User: The site on Enterocin A Immunity, from Leuconostoc fallax, is mostly helical and mixes greasy side chains with charged ones. A nanobody has to cover the former without stranding the latter away from water. These are the sequences, numbered sequentially rather than by an antibody scheme.

Target: MNKKDTALFSAIDIAYNDPDVKDNADLARILLNSAKALENGVNRQTIKTKLNNAIVGYSLTHNMKLPAAIVKLHQIISPSAEFSRGIPAIGQWLSR

Starting nanobody: QVQLQESGGGLVQAGGSLRLSCAASGHVLNLKAMGWFRQAPGKEREFVGAIDWSDGSTSYADSVKDRFTISRDNAKNTVYLEMNNLKPEDTAVYYCAARLLSGGDMDDPKAIAYWGQGTQVTVSS

Modelled complex:
């Protein structure tokens, strides 16, 4: 894996290690699927898009609440490197 | 993609021994751990043991502790399960398992990224 792939893999692993994430079956599966795709050579930008969509989908079905570790991961994978401008720290829908 | 291929299963008398092998192939560079689960007819898949790929430390289910030993050959990307003093209760399909992420409990099947196809072990009384 190149430097950017390794950075994404590490960010996924850090998020997975958070207790609020690893004990959440839906979020843990989302992260595991992204790690598998990256390890299997799927394009990093494709993985970022799929992972972002899965996080957004999770938040829509969970009252827009996200663990802080997932918010941080989303900021790393976002095209603008921002989760949301002007939205409170609680995991609100990214309007951009 | 990672593929796991088990071998070494078969029929053995109680008190006997078997050695299972699991070879990992494909994009194996970032495996965090490899190990074994088993499933007897009508039961849930249960953890047997695992080896951490970074430091070589092992962990085992209480039911097999002191009878089973896990080892590895890093050059072949292969993990082994040495099973000694086998009992009829050890009869199951044994699955090789591999982890990509470092968090969570070693015995959590939901944390397994790759599964093998399984190899049958039958212990006759």
């Amino acid at each position: 894996m190149n430097k950017k792939d390794t950075a994404l893999f590490s960010a996924i692993d850090i998020a997975y290690n958070d207790p609020d994430v690893k004990d959440n079956a839906d979020l843990a599966r989302i992260l595991l699927n992204s790690a598998k795709a990256l390890e299997n050579g799927v394009n990093r930008q494709t993985i970022k898009t799929k992972l972002n969509n899965a996080i957004v989908g999770y938040s829509l079905t969970h009252n827009m609440k996200l663990p802080a570790a997932i918010v941080k991961l989303h900021q790393i994978i976002s095209p603008s490197a921002e989760f949301s401008r002007g939205i409170p720290a609680i995991g609100q829908w990214l309007s951009r | 993609q990672v593929q796991l291929q088990e071998s070494g299963g078969g029929l053995v008398q109680a008190g006997g021994s078997l050695r299972l092998s699991c070879a990992a192939s494909g994009h194996v560079l970032n495996l965090k751990a490899m190990g074994w689960f088993r499933q007897a007819p009508g039961k849930e898949r249960e953890f047997v043991g695992a080896i951490d790929w970074s430091d070589g430390s092992t962990s085992y289910a209480d039911s097999v502790k002191d009878r089973f030993t896990i080892s590895r050959d890093n050059a072949k990307n292969t993990v082994y399960l040495e099973m000694n003093n086998l009992k009829p209760e050890d009869t199951a399909v044994y699955y090789c398992a591999a982890r990509l992420l470092s968090g969570g409990d070693m015995d959590d099947p939901k944390a397994i990224a790759y599964w093998g196809q399984g190899t049958q072990v039958t212990v006759s009384s």

Model: Every structure and outcome here is computed, and none is measured. Initially, binder Leu100 and Leu101 in CDR3 lie against target Phe9 and Ala35, while binder Ser102 hydrogen-bonds to target Asp13 and Asn17. In CDR1, binder Asn30 bonds to target Glu39. All replacements are in the binder, and each candidate is compared with the parent, the best design so far.

User: What does Ala113Leu do to affinity?

Model: It sharply reduces predicted affinity. In CDR3, Ala113 rests against target Lys36 and bonds to it through the backbone. With leucine no reliable pose emerges, perhaps because that close approach leaves little room.

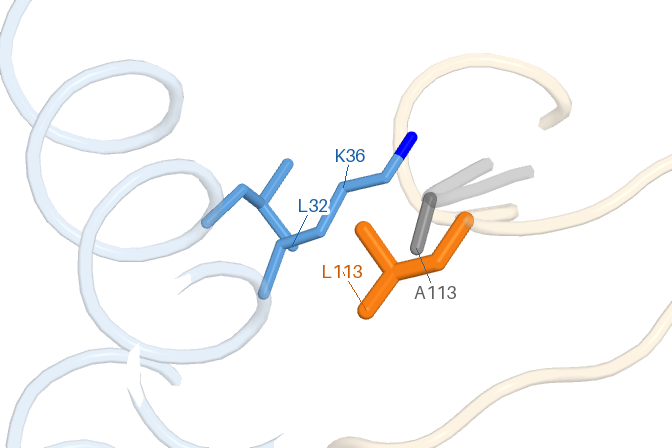
Ala113Leu beside target Leu32 and Lys36, with the old side chain gray, the new one orange and target residues blue. Throughout, dashed lines are the polar contacts of just the one model drawn; the description keeps to bonds found in a majority of the models.

User: Would Leu100Ile + Gly104Ala destabilise the complex?

Model: Yes, severely, in the prediction. Leu100 lies against target Phe9, Ala35, Lys36 and Glu39, while Gly104 grazes target Tyr16 and Lys22. The candidate has no dependable placement, so contacts cannot single out either replacement.

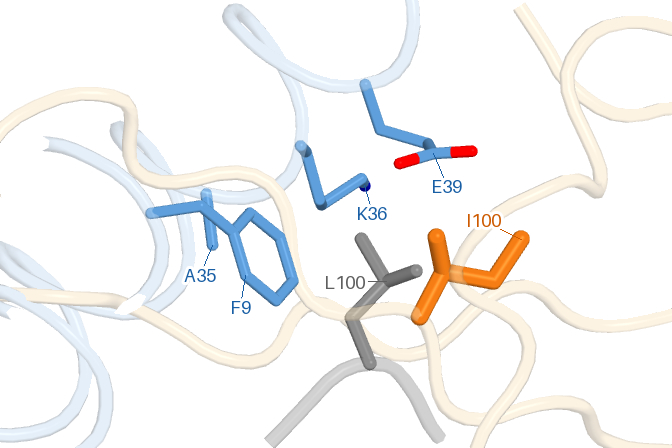
Leu100Ile laid onto the earlier pose, with target Phe9, Ala35, Lys36 and Glu39.

User: Does Leu101Phe + Gly104Ala + Asp105Arg bind less or more avidly?

Model: Much more avidly, as modelled, and it becomes the parent. Phe101 keeps leucine's contacts with target Phe9, Asp13, Tyr16, Leu32 and Ala35, and also reaches Ile12 and Leu31. Ala104 settles against target Tyr16, while position 105 has no lasting contact before or after. The larger ring plausibly fills the hydrophobic patch better, though the three replacements share the credit.

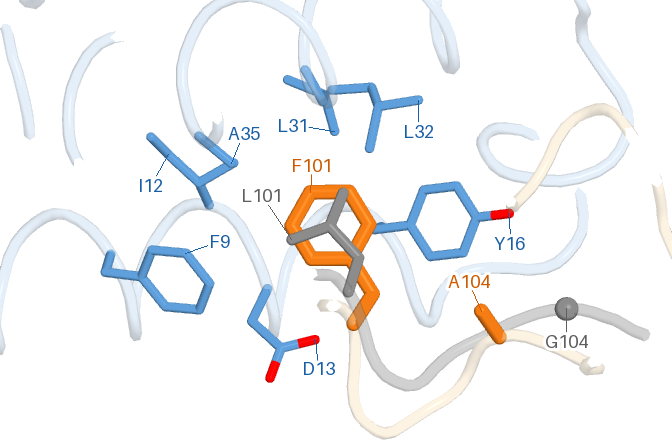
Leu101Phe + Gly104Ala among target Phe9, Ile12, Tyr16, Leu31 and Leu32.

User: How does His27Asn affect affinity?

Model: Predicted affinity falls. His27 in CDR1 only brushes target Glu39, whereas asparagine hydrogen-bonds to its backbone. However, binder Leu29 leaves target Met1 and binder Asn30 loses its backbone bond to Glu39, so the new bond may cost more than it brings.

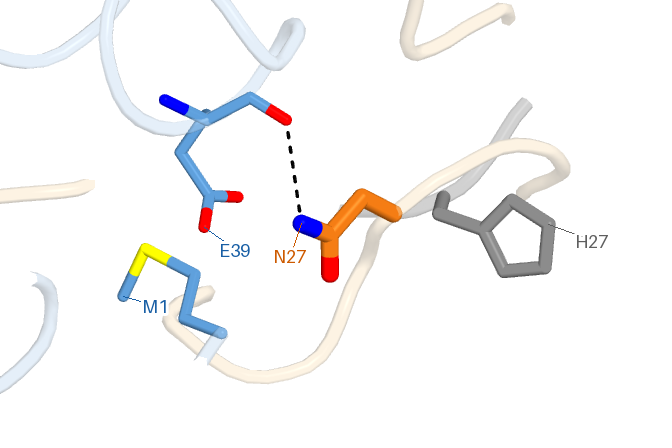
His27Asn near target Met1 and Glu39.

User: Is Leu100Ser + Phe101Tyr + Ser102Thr destabilising?

Model: Yes, strongly, by prediction, and no credible pose remains. In the parent, Leu100 skims target Phe9 and Glu39, Phe101 fills the hydrophobic patch, and Ser102 bonds to target Asp13. Putting hydroxyls on a greasy surface could be costly, as could branching at 102, but the effects are inseparable.

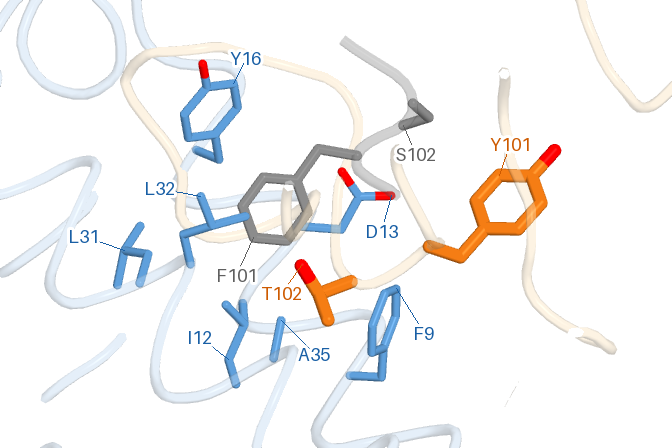
Phe101Tyr + Ser102Thr laid onto the earlier pose, with target Phe9, Asp13, Tyr16 and Leu32.

User: Is Leu100Met + Tyr114Trp a weaker or stronger binder?

Model: Weaker, the prediction says. Met100 spreads across target Phe9, Leu32, Ala35, Lys36 and Glu39, well beyond leucine's light touch. At the end of CDR3, Trp114 keeps tyrosine's contact with target Lys36 and adds Glu39. The broader contact does not explain the decline.

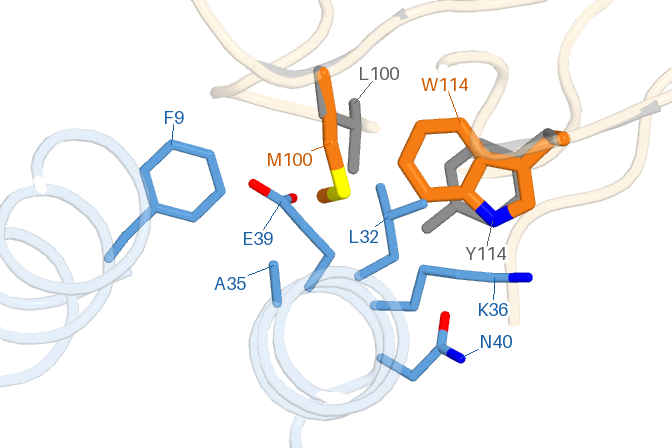
Leu100Met + Tyr114Trp with target Phe9, Leu32, Ala35, Lys36 and Glu39.

User: What happens to affinity with Leu29Ser + Asp52Arg + Phe101Leu?

Model: It is predicted to drop. Ser29 gives up leucine's contact with target Met1 and backbone bond to Glu39, and Leu101 retreats from target Phe9, Ile12 and Leu31. Position 52, in CDR2, has no stable contact either way. Lost hydrophobic burial is a likely contributor.

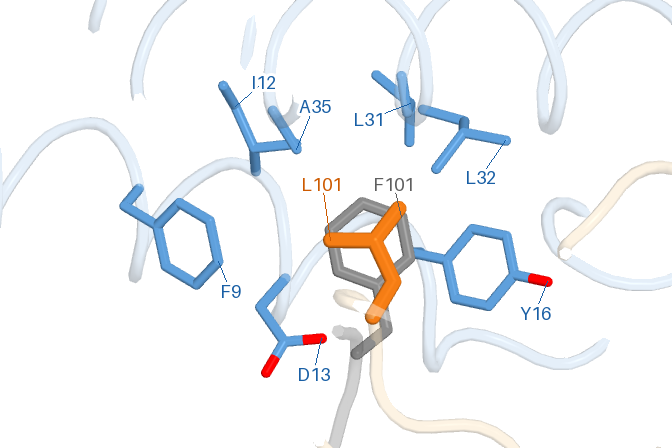
Phe101Leu with target Phe9, Ile12, Tyr16, Leu31 and Leu32.

User: Would Ser102Glu + Tyr114Phe loosen the complex?

Model: Yes, the modelled complex is far less stable. Glu102 keeps the backbone bond to target Asp13 but loses serine's side-chain bond, and places one acid near another, which probably repels. Phe114, lacking the hydroxyl, moves from target Lys36 to Glu39 and Asn40. Binder Lys110 also leaves target Ala25.

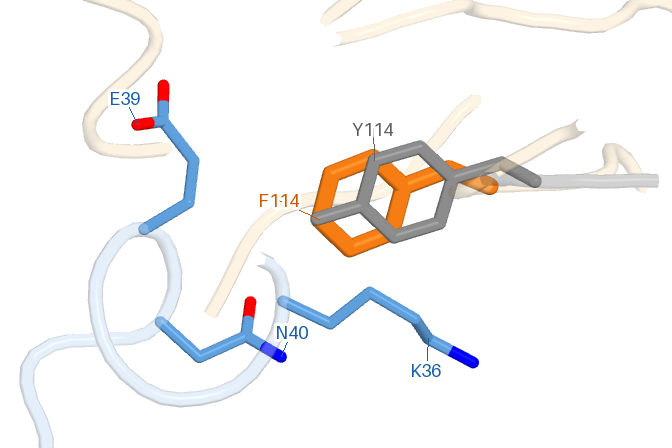
Tyr114Phe beside target Lys36, Glu39 and Asn40.

User: Does Leu29Val + Tyr114Lys hold on less or more tightly?

Model: Much less tightly, as computed, with no trustworthy pose. The parent sets Leu29 against target Met1 and Tyr114 against target Lys36. Lysine at 114 might repel Lys36, and the shorter valine might miss Met1, but both are conjectures.

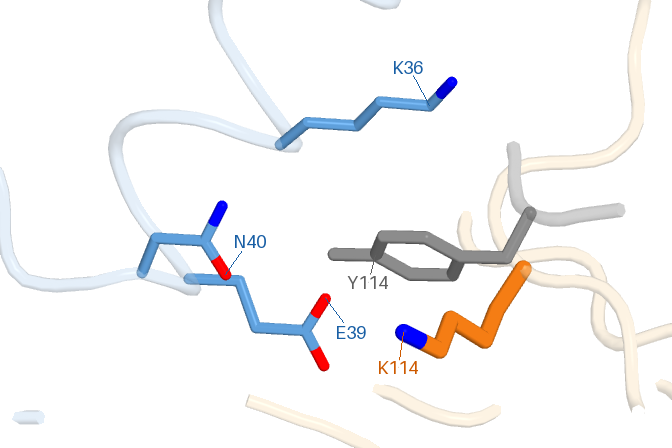
Tyr114Lys near target Lys36, Glu39 and Asn40.

User: What does Val28Thr + Phe101Leu + Lys110Ala do to affinity?

Model: It lowers predicted affinity. Thr28 loses valine's faint contact with target Glu39, and Leu101 again misses target Phe9, Ile12 and Leu31. In CDR3, Lys110 lies on target Ala25, whereas alanine merely grazes target Leu32. The smaller side chains seem to leave surface uncovered.

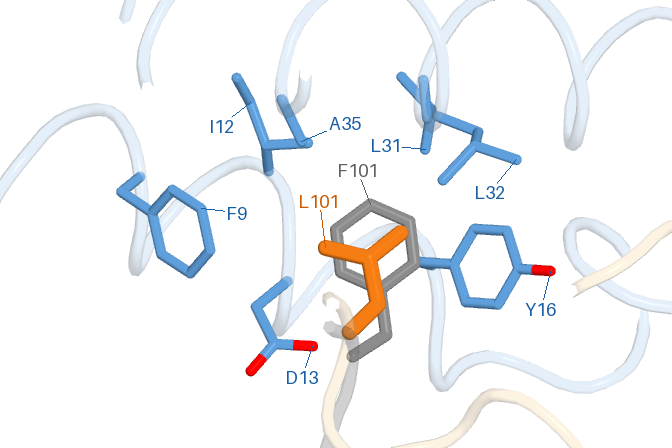
Phe101Leu against target Phe9, Ile12, Leu31 and Ala35.

User: Would Leu100Ile alone destabilise the complex?

Model: No, it is predicted to stabilise it, and this becomes the parent. Where leucine skims target Phe9 and Glu39, isoleucine sits firmly on both and on Ala35. Binder Tyr114 gains a hydrogen bond to Glu39, although binder Gly103 loses one to target Asn17. Branching nearer the backbone may suit this spot. Its earlier poor showing with Gly104Ala, while 101 is still leucine, suggests the benefit depends on its neighbours.

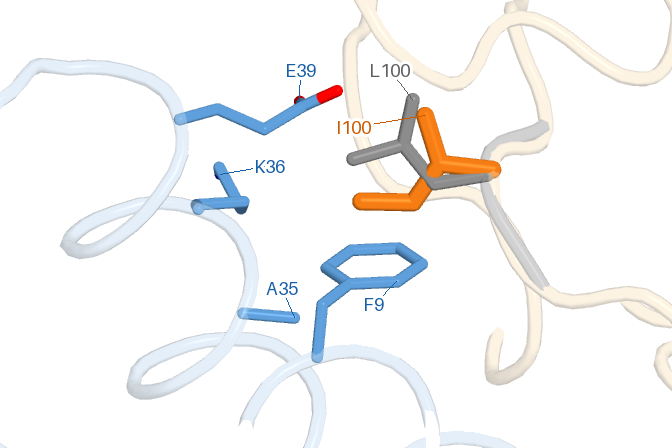
Leu100Ile with target Phe9, Ala35, Lys36 and Glu39.

User: Does Ile100Met + Ser102Tyr + Ile112Leu bind less or more avidly?

Model: Far less avidly, in the prediction, and its placement is uncertain. It alters the snug Ile100, the serine bonded to target Asp13, and a CDR3 residue that just brushes target Leu32. Tyrosine may be too bulky for serine's place, though it is not tested alone.

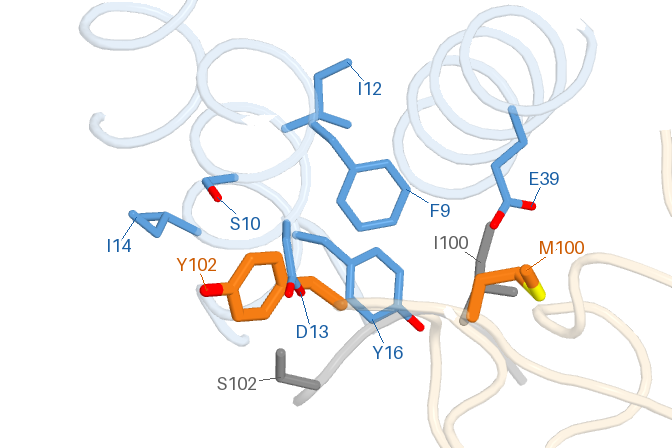
Ser102Tyr + Ile100Met laid onto the earlier pose, with target Phe9, Asp13, Tyr16 and Glu39.

User: How does Leu29Asp + Phe101Leu + Tyr114Gln change affinity?

Model: Predicted affinity falls steeply, and no convincing pose appears. Asp29 brings an acid to a position bonded to target Glu39, Leu101 shrinks the hydrophobic anchor, and Gln114 removes the ring lying on target Lys36. Any of these could contribute.

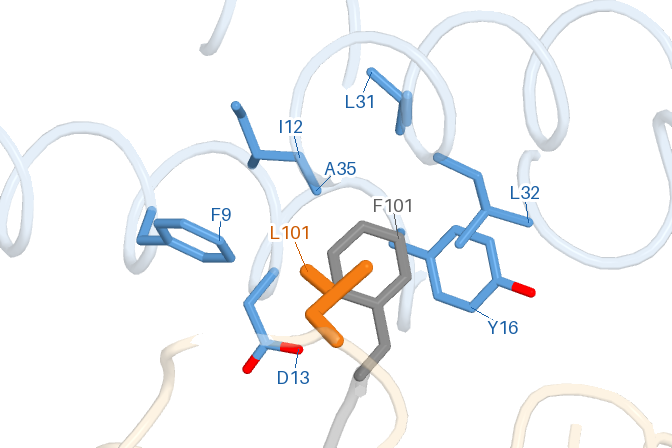
Phe101Leu amid target Phe9, Ile12, Tyr16 and Leu32.

User: Is Leu29Pro + Gly103Asp destabilising?

Model: No, the computed complex is more stable, and both replacements enter the parent. Asp103 keeps glycine's backbone bond to target Lys22 and adds a salt bridge to it. Pro29, which has no amide hydrogen, loses the backbone bond to target Glu39 but rests against both Glu39 and Met1. Binder Lys110 also gains target Asp23. Charge pairing and a stiffer CDR1 may both help.

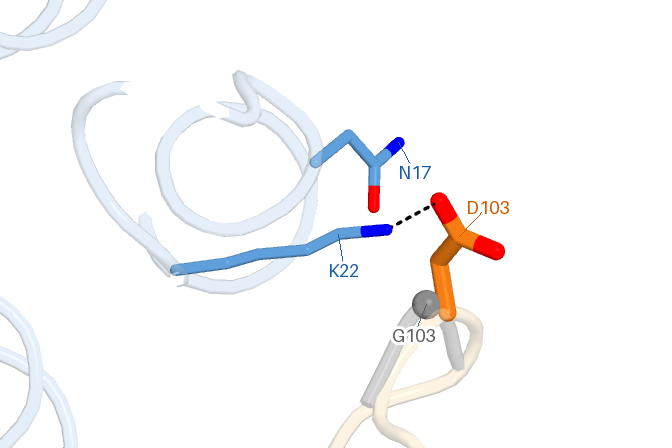
Gly103Asp near target Asn17 and Lys22.

User: Is Phe101Leu + Asp103Gly + Lys110Tyr a weaker or stronger binder?

Model: Much weaker, as modelled. Leu101 loses target Ile12 and Leu31, Gly103 forfeits the salt bridge to target Lys22, and Tyr110 trades target Asp23 and Ala25 for a glancing touch on Leu32. The binder shifts and its Tyr114 no longer bonds to target Glu39, which suggests these contacts support one another.

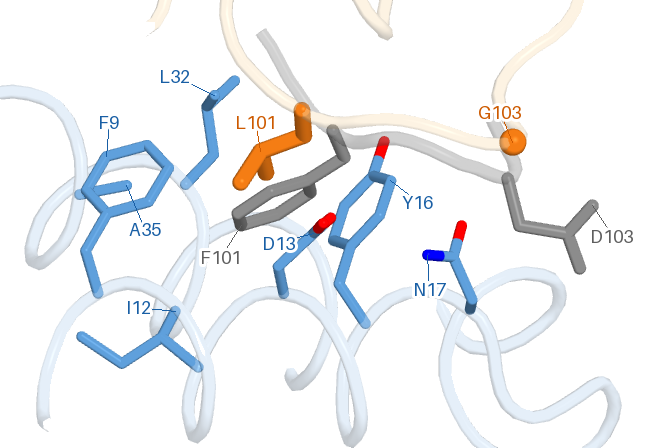
Phe101Leu + Asp103Gly with target Phe9, Ile12, Tyr16, Asn17 and Leu32.

User: What does Lys110Tyr do to affinity by itself?

Model: It greatly reduces predicted affinity. Lysine lies against target Asp23 and Ala25, while tyrosine finds no lasting contact. This isolates position 110, where a flexible, positive side chain probably suits the nearby acid better than a neutral ring does.

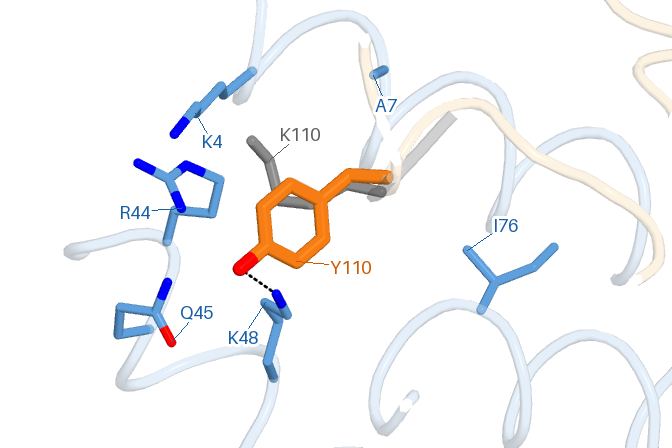
Lys110Tyr with the old binder laid onto the new pose, showing target Lys4, Ala7, Arg44, Gln45, Lys48 and Ile76.

User: Would Lys32His + Phe101Leu + Asp103Gly destabilise the complex?

Model: Yes, markedly, by prediction. Binder position 32, in CDR1, goes from no stable contact to brushing target Asp13. Leu101 loses target Ile12 and Leu31, the salt bridge to target Lys22 disappears, and binder Lys110 leaves target Asp23 and Ala25. New bonds from binder Ser102 and Gly103 to target Asn17 apparently cannot compensate.

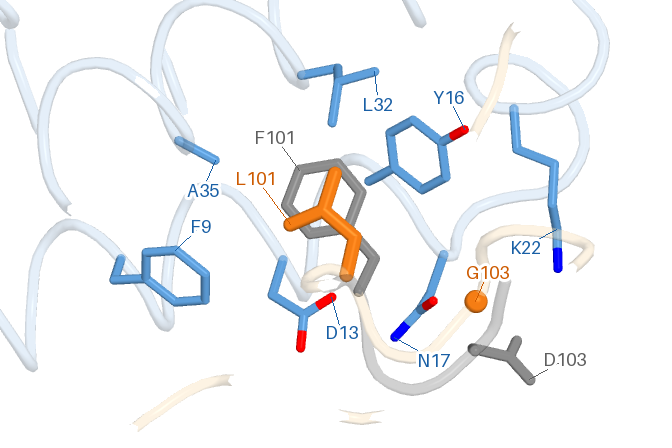
Phe101Leu + Asp103Gly with target Phe9, Tyr16, Asn17, Lys22 and Leu32.

User: Does Phe101Leu + Ser102Gly + Ala113Gly bind less or more avidly?

Model: Far less avidly, as computed. Leu101 loses target Leu31. The glycines keep their backbone bonds but shed serine's hydroxyl bond to target Asp13 and alanine's contact with target Lys36, and may make CDR3 floppier. Binder Lys32 gains a salt bridge to Asp13, but binder Arg105 comes close to the like-charged target Lys22.

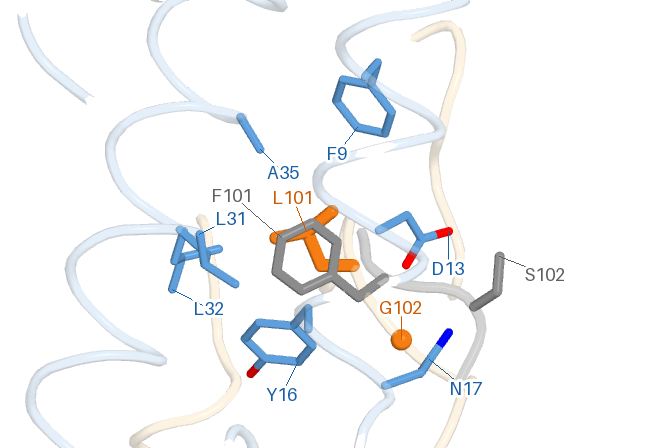
Phe101Leu + Ser102Gly with target Phe9, Asp13, Tyr16, Asn17 and Leu31.

User: Which design is best overall, and what does this target want?

Model: The best carries Leu29Pro + Leu100Ile + Leu101Phe + Gly103Asp + Gly104Ala + Asp105Arg. It is predicted to bind far better than the start, with a confidently modelled interface.

Final nanobody: QVQLQESGGGLVQAGGSLRLSCAASGHVPNLKAMGWFRQAPGKEREFVGAIDWSDGSTSYADSVKDRFTISRDNAKNTVYLEMNNLKPEDTAVYYCAARIFSDARMDDPKAIAYWGQGTQVTVSS

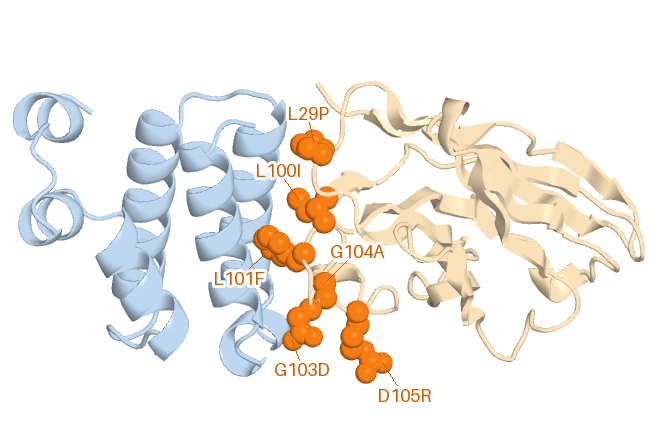
The whole final complex, with the target pale blue, the binder pale orange and side chains that differ from the start as orange spheres.

The predictions favor a hydrophobic centre in CDR3: phenylalanine at 101 reaching target Ile12 and Leu31, isoleucine at 100 on target Phe9 and Ala35, and alanine at 104 on target Tyr16. Every candidate returning to leucine at 101 fares worse, though always with other replacements.

Around that centre, they favor matched polar partners: binder Ser102 for target Asp13, binder Asp103 for target Lys22, and binder Lys110 beside target Asp23. At target Lys36 and Glu39, they favor a small Ala113 and a Tyr114 offering both ring and hydroxyl, with binder Pro29 and Asn30 holding Glu39 from CDR1.

The clearest things to avoid are leucine at 113, tyrosine at 110 and asparagine at 27, each unfavorable alone. Combined replacements also argue against like charges facing each other and against giving up serine at 102. An added contact is no guarantee of a predicted gain, especially when it displaces existing ones.